# Interface replacements in a minibinder for OBP18

A phenylalanine on a helix near the N-terminus stood out in the binding site on OBP18, a protein from scarab beetles (Scarabaeidae). An 86-residue minibinder was modelled against its ring and the neighbouring helices and loops. All structures and binding effects described here were computed, not measured in a laboratory.

Target sequence: MKHFIIFACFVTLAFSQFSSETAEKIKQVSKECIKSTGVDPDLIRRVRGGDIVDEDKVKQFVSCVFKTLKLQNEDGSFDRSIVEARLPNGLTESEKDTILGKCLSIEGDNVEDRAFKAYKCYRENAKVKSAI

Starting binder: GLSEEELEEFKAQRRELAEDMDEEDREMFEYMLERAEDAEDLEKSLEHMAIIMELDYDPEDGDEGAYRRALKRMEEVYRELAERMQ

Predicted structure:
């Protein structure tokens, strides 16, 4: 009885704190990457809304976020274990296989283009948006 | 954890949970809920949905009342899940 009551309180507090803390972390990374790349924030808003604009500064932004969160290494390669760990709940096994296999394997003209193509591949093949 | 019947009861409430979400958010949320297999999946789906809504919310263009009502409903379901897992 006592342990369940304490658990319920912690779960409620964790839900509120966790969602806000995670969102604030992603907002902070985005702000830093907007500043470093010079991308127009309105383009990033369009990209999150589904208009995956093929612009060099958008690609630089995506790579900046991926590197900051350790999804992508400086040489452009992906850390598959970190990518898998950050996949949202609710994806089917087929969607996960497509992302981890096909999307991460797409070659790009450079590191930034590779990041962009992986992100676009995710958005085209998954029904659940990534928080990144 | 939850019995299969309890899990389906929570999932059946999906329309009420998503009532104040826009169409895109509602479709994604329903997709996640349909694939939730246990209480942990439900909790993670609610948490992810809340994160996405916070990241996408534009205070200059968004409906703050609908946004707050949707988050409150999700929090209430999250609390009820914790109670039933006792």
């Amino acid at each position: 009885m006592k342990h369940f009551i304490i658990f319920a309180c912690f779960v409620t507090l964790a839900f509120s704190q966790f969602s806000s803390e995670t969102a604030e972390k992603i907002k902070q990374v985005s702000k830093e990457c907007i500043k470093s790349t010079g991308v127009d924030p309105d383009l990033i808003r369009r990209v999150r809304g589904g208009d995956i604009v093929d612009e060099d500064k958008v690609k630089q932004f995506v790579s900046c976020v991926f590197k900051t969160l350790k999804l992508q290494n400086e040489d452009g390669s992906f850390d598959r274990s970190i990518v898998e760990a950050r996949l949202p709940n609710g994806l089917t096994e087929s969607e996960k296989d497509t992302i981890l296999g096909k999307c991460l394997s797409i070659e790009g003209d450079n590191v930034e283009d590779r990041a962009f193509k992986a992100y676009k591949c995710y958005r085209e093949n998954a029904k659940v948006k990534s928080a990144i | 954890g939850l019995s299969e019947e309890e899990l389906e009861e929570f999932k059946a409430q999906r329309r009420e949970l998503a009532e104040d979400m826009d169409e895109e958010d509602r479709e994604m949320f329903e997709y996640m809920l349909e694939r939730a297999e246990d209480a942990e999946d439900l909790e993670k789906s609610l948490e992810h949905m809340a994160i996405i809504m916070e990241l996408d919310y534009d205070p200059e263009d968004g409906d703050e009342g609908a946004y707050r009502r949707a988050l409150k409903r999700m929090e209430e379901v999250y609390r009820e899940l914790a109670e039933r897992m006792q």

That phenylalanine, target F15, met binder L46, E75 and Y78. Binder helix 2 lay against target G90, T92, E95 and K127–K129, while helix 3 bridged the target's loops and its F15–K27 stretch. Each mutant was made from, and compared with, the parent, meaning the best design up to that point.

## D41→E + E75→H

The predicted binding outcome for D41→E + E75→H, relative to the parent, was a large loss. Binder D41 had hydrogen-bonded to target N89, while E75 had touched target F15 and hydrogen-bonded to S16. The mutant could not be placed reliably, so neither replacement could be singled out.

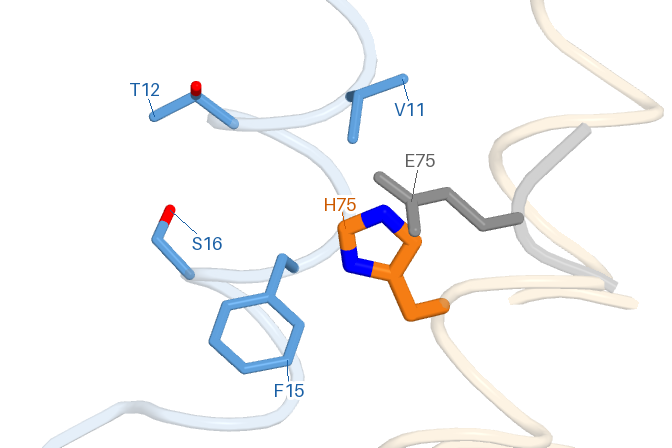
Binder E75→H is shown near target V11, T12, F15 and S16, with the old side chain gray, the new one orange and target residues blue. Dashes in these pictures mark polar contacts in a single prediction; the text counts only contacts that most of the models share.

## Y31→H + I51→S

In the Y31→H + I51→S mutant, predicted recognition of the target was far poorer than in the parent. Binder Y31 had hydrogen-bonded to target E95 and rested against K127 and V128, and I51 had covered target S19 and T22. Serine offers less nonpolar surface, a possible cost, but no dependable pose emerged.

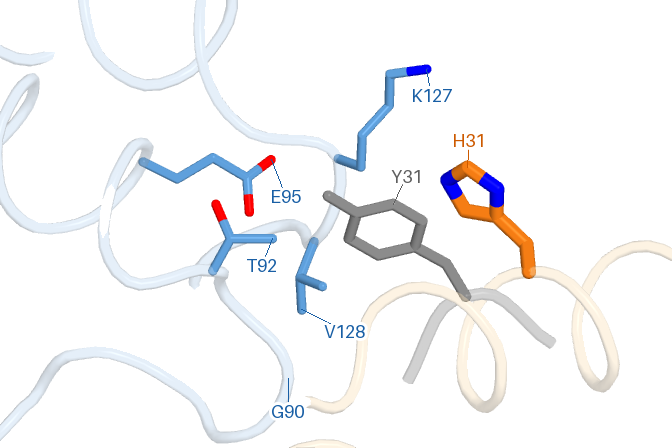
Binder Y31→H is overlaid on the parent's pose beside target E95, K127 and V128.

## Y31→F + Y78→E

Compared with the parent, the binder carrying Y31→F + Y78→E showed a large loss of predicted affinity. Binder position 31 gave up the hydroxyl that had reached target E95, and a carboxylate replaced the ring lying against target F15. Either could have contributed, and the binding mode was unresolved.

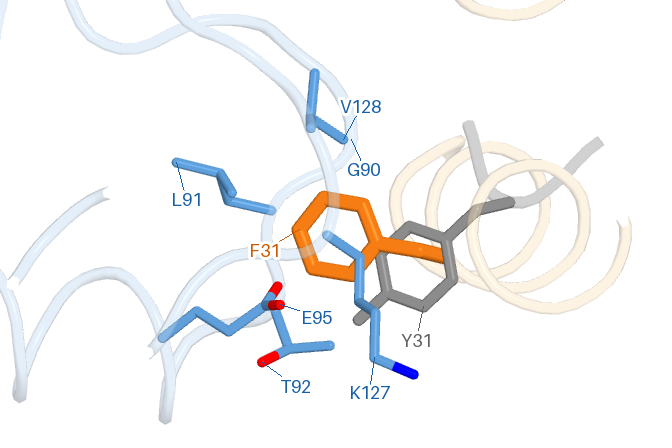
Binder Y31→F is overlaid on the parent's pose near target T92, E95 and K127.

## L46→E + Y78→F

With L46→E + Y78→F in place, the binder was predicted to underperform the parent badly. Binder position 46 still touched target F15, but now put a charge beside the nonpolar ring, plausibly a poor match. The pose also shifted: binder residue 78 moved from target F15 to C9, binder E75 left F15, and binder L55 left target A23.

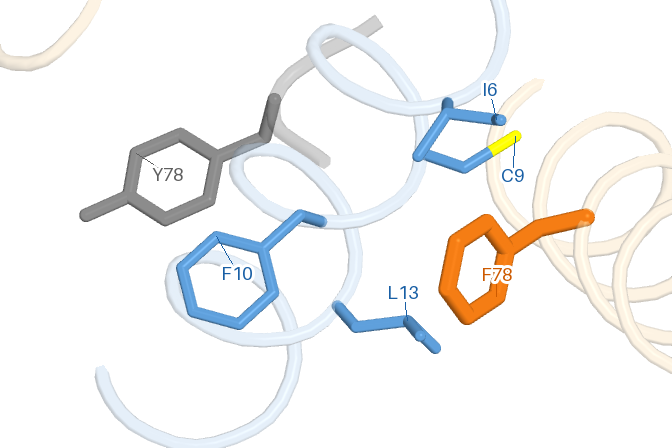
Binder Y78→F is shown near target I6, C9, F10 and L13, with the parent laid onto the new pose.

## D41→Y + A50→T

Introduced into the parent, D41→Y + A50→T produced a large loss in computed binding. Binder D41 had hydrogen-bonded to target N89, and A50 had only grazed target F15 and S19. Both replacements added bulk, but without a trustworthy pose, crowding remained a guess.

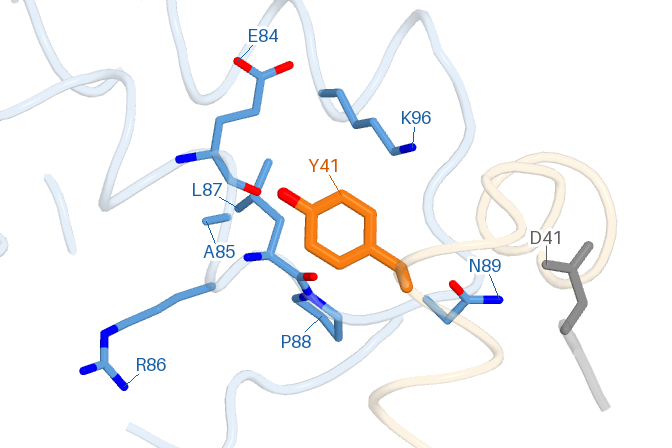
Binder D41→Y is overlaid on the parent's pose near target L87, P88 and N89.

## G62→D + R79→E

For G62→D + R79→E, the predicted outcome against the parent was a gain. Binder R79 had made no lasting target contact, whereas E79 lay against target V11 and hydrogen-bonded to T12, whose hydroxyl suits a carboxylate. Binder loop position 62 had no stable target contact before or after, making E79 the likelier contributor, though it was not tested alone. Both replacements were carried forward.

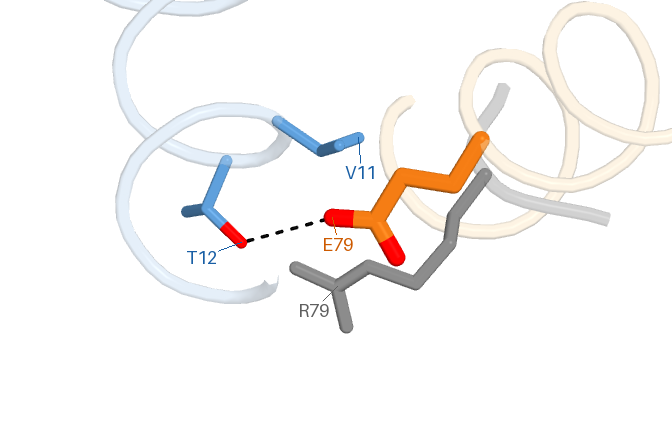
Binder R79→E is shown beside target V11 and T12.

## E47→I + E54→R

In the E47→I + E54→R mutant, modelled recognition was much poorer than in the parent. Binder E47 had lain against target F15 and F18. Binder E54 had hydrogen-bonded to target S20 and formed a salt bridge with K27, despite sitting near the like-charged E24. No reliable pose was available to explain the loss.

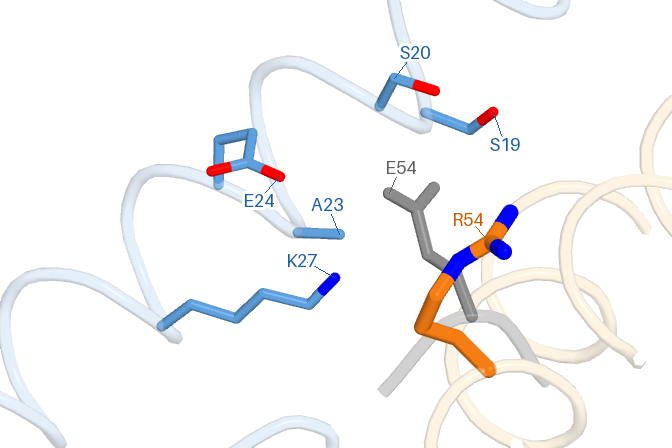
Binder E54→R is overlaid on the parent's pose near target S20, E24 and K27.

## Y31→F + D58→N

Relative to the parent, the binder carrying Y31→F + D58→N showed a steep drop in predicted affinity. Binder F31 kept target K127 and V128 but lost E95, while position 58 still only brushed target R45. Farther away, binder E47 left target F15 and F18, I51 left target S19, and binder A50, E75 and Y78 picked up F18. This rearrangement may have mattered more than the missing hydroxyl.

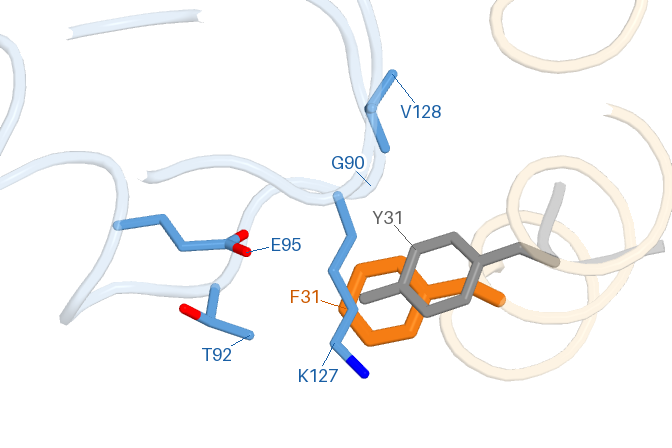
Binder Y31→F is shown beside target E95, K127 and V128.

## Y31→T + M49→A

With Y31→T + M49→A in place, the binder was predicted to roughly match the parent, which was retained. The shorter binder T31 touched target K127 but lost E95 and V128, and position 49 remained without steady target contact. New salt bridges may have compensated, joining binder E24, D25 and R35 to target R123, K129 and E95, respectively.

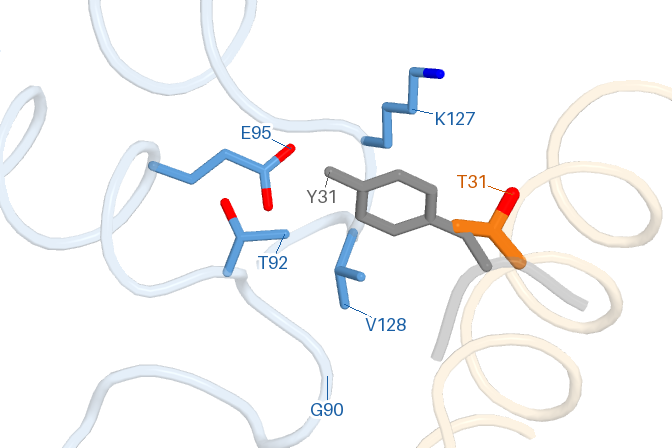
Binder Y31→T is shown near target E95, K127 and V128.

## Y31→T + E47→I

Introduced into the parent, Y31→T + E47→I produced essentially no net change in predicted binding and was not kept. Binder T31 again held only target K127, and binder R35 again paired with target E95, though close to the like-charged K127. Binder I47 kept target F15 and exchanged F18 for S19. Isoleucine there was thus tolerable in this pairing.

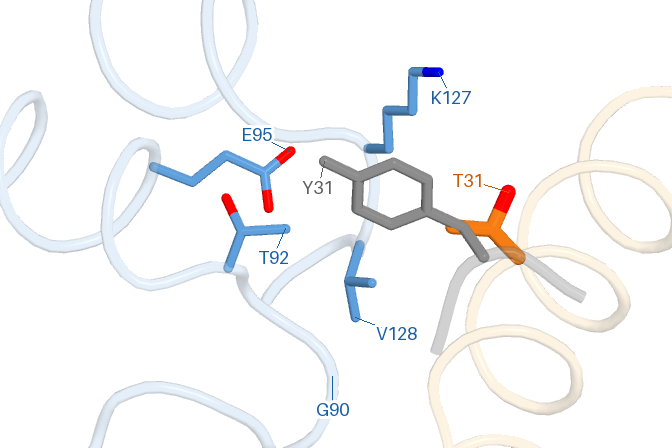
Binder Y31→T is shown with target G90, T92, E95 and K127.

## M32→G + K44→E

The computed binding outcome for M32→G + K44→E, set against the parent, was a large loss. Binder M32 had touched target V128, and K44 had touched target N89. Glycine removes a nonpolar side chain and tends to loosen helices, but its effect could not be separated from the charge reversal, and the pose was uncertain.

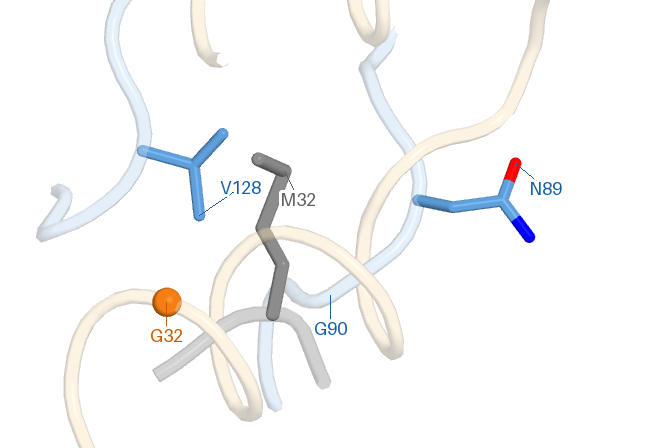
Binder M32→G is overlaid on the parent's pose near target N89, G90 and V128.

## R35→M + H48→N

In the R35→M + H48→N mutant, predicted recognition fell far below the parent's. Binder R35 had leaned on target T92, while H48 had nestled among target P88, S130 and A131 and hydrogen-bonded to the K129 backbone. Asparagine may not have reproduced the ring's fit, although no credible pose was obtained.

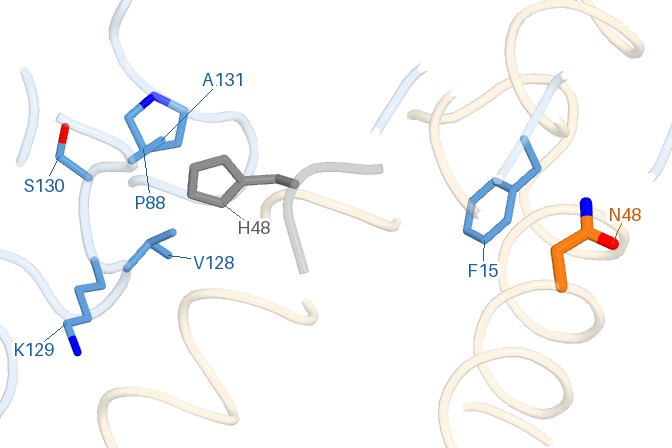
Binder H48→N is overlaid on the parent's pose near target P88, K129, S130 and A131.

## I52→M + E54→R

In comparison to the parent, the binder carrying I52→M + E54→R showed a gain in predicted affinity. The longer, flexible binder M52 kept target K129 and A131 and added S130. Binder R54 gave up the salt bridge to target K27 and the hydrogen bond to S20, but removed the like-charge pairing with E24. It hydrogen-bonded to target S16 and S19 and, through its backbone, to K27. Binder M74 and A82 also gained target F15 and F7, respectively.

Both replacements were carried forward, with the credit shared. Since E54→R had fared badly alongside E47→I, its effect apparently depended on context.

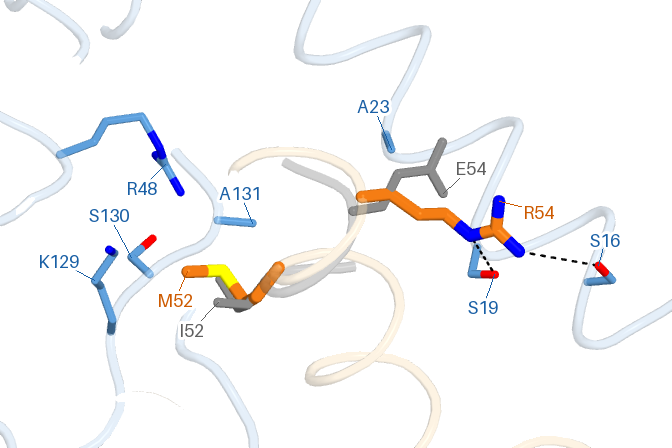
Binder I52→M + E54→R is shown with target S16, S19, A23, K129, S130 and A131.

## M28→N + D61→L

With M28→N + D61→L in place, the binder was predicted to fall far short of the parent. Binder N28 kept target K129 but lost V128, whose nonpolar surface probably suited methionine better. Binder L61 merely skimmed target R45, where D61 had made no steady contact. Elsewhere, binder Y31 lost its packing against target E95, while binder E24 gained a salt bridge to target K129.

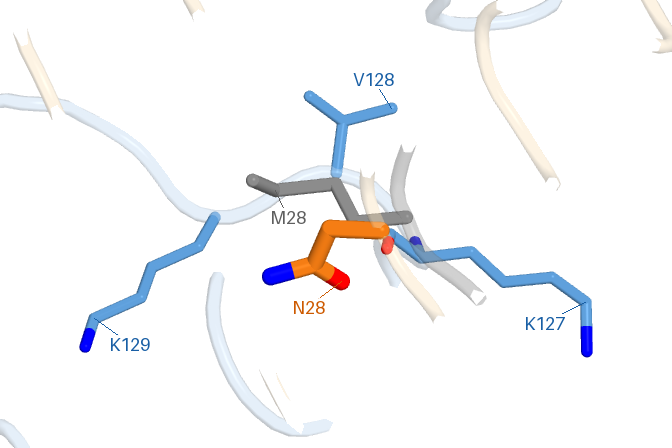
Binder M28→N is shown beside target K127, V128 and K129.

## L55→V + M74→L

Introduced into the parent, L55→V + M74→L produced a large loss in modelled binding. Binder V55 retained target A23 and I26 but no longer reached K27 or A131, and L74 lost hold of target F15. Both side chains stayed nonpolar, suggesting that reach mattered too. Binder Y31, D41 and E75 also lost interactions with target E95, N89 and T12, respectively.

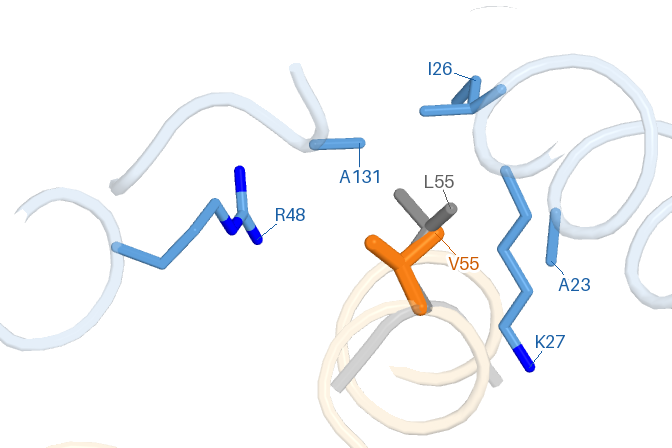
Binder L55→V is shown among target A23, I26, K27 and A131.

## M28→N + H48→D

For M28→N + H48→D, the predicted outcome relative to the parent was a heavy loss. Binder position 28 disengaged from target V128 and K129. Binder D48 hydrogen-bonded to the backbone of target N89 instead of K129, and lacked histidine's contacts with P88 and S130. A looser hold on the target's C-terminal loop was a plausible cause.

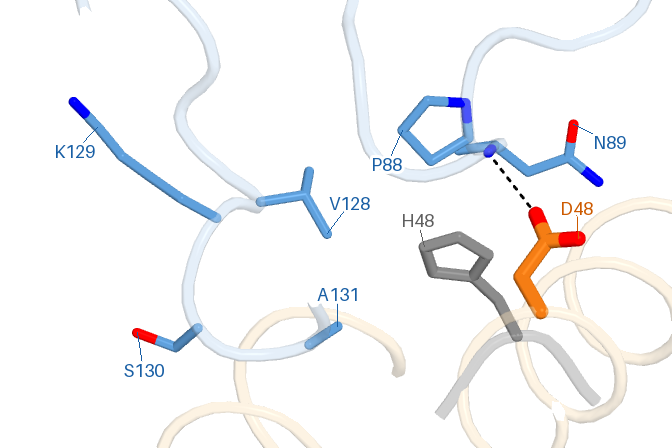
Binder H48→D is shown near target P88, N89, K129 and S130.

## E79→R + A82→F

In the E79→R + A82→F mutant, computed recognition was far poorer than in the parent. Binder E79 had touched target A8 and hydrogen-bonded to T12, and the small A82 had fitted against target F7 and V11. Restoring arginine may have cost that bond, and phenylalanine may have crowded the helix, but the mutant could not be positioned reliably.

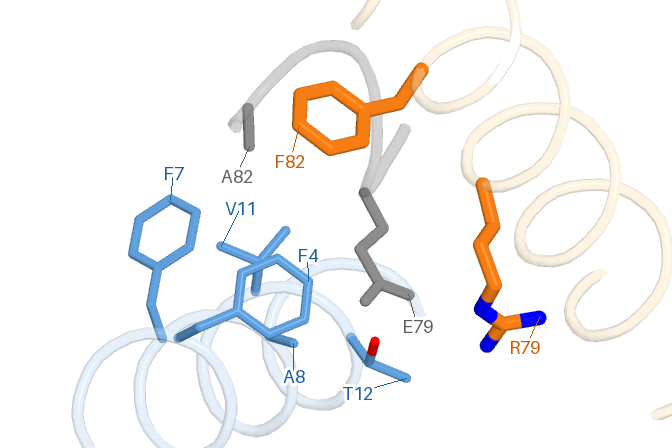
Binder E79→R + A82→F is overlaid on the parent's pose near target F7, A8, V11 and T12.

## G62→D + R79→E + I52→M + E54→R

The best design overall carried these four replacements. It was predicted to bind better than the starting binder, with a confidently modelled interface.

Final binder: GLSEEELEEFKAQRRELAEDMDEEDREMFEYMLERAEDAEDLEKSLEHMAIMMRLDYDPEDDDEGAYRRALKRMEEVYEELAERMQ

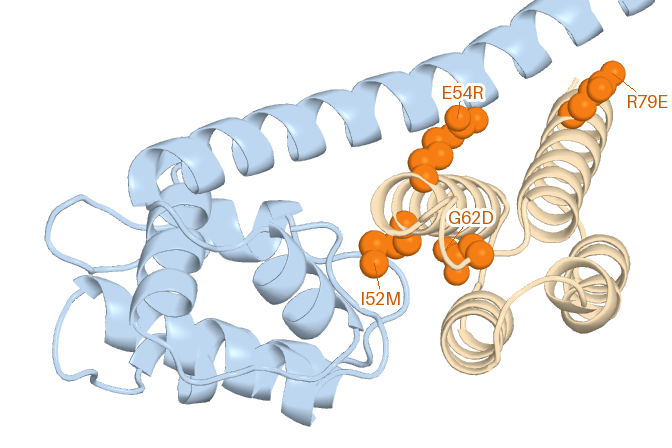
The whole final complex is shown with the target pale blue, the binder pale orange and the side chains that differ from the start as orange spheres.

## What OBP18 wanted from a binder

Around target F15, the predictions favored nonpolar or aromatic cover from binder L46, A50, M74 and Y78, flanked by E47 and E75. Farther along, they favored a hydrogen-bond acceptor at binder 79 for target T12, with a small residue at 82. The preferred helix 3 offered I51 to target S19 and T22, and leucine's full reach at 55. It also paired a flexible M52 with a hydrogen-bonding R54 facing the target's serines.

At the target's C-terminal loop, the predictions favored binder methionines at 28 and 32 against V128, and histidine at 48 for the K129 backbone. Binder D56 formed salt bridges with target R48 and K129 but was never varied. Binder D41 and K44 met target N89. Binder position 31 accepted tyrosine or threonine, the latter accompanied by binder R35 pairing with target E95.

The predictions disfavored mutants that put acids at binder 46 or 78, shortened the nonpolar contact residues, replaced H48, added bulk at 41, 50 or 82, or combined I47 with R54. Mutants with histidine or phenylalanine at 31 also fared poorly. Because every replacement came in a pair, these single-position preferences remained inferences.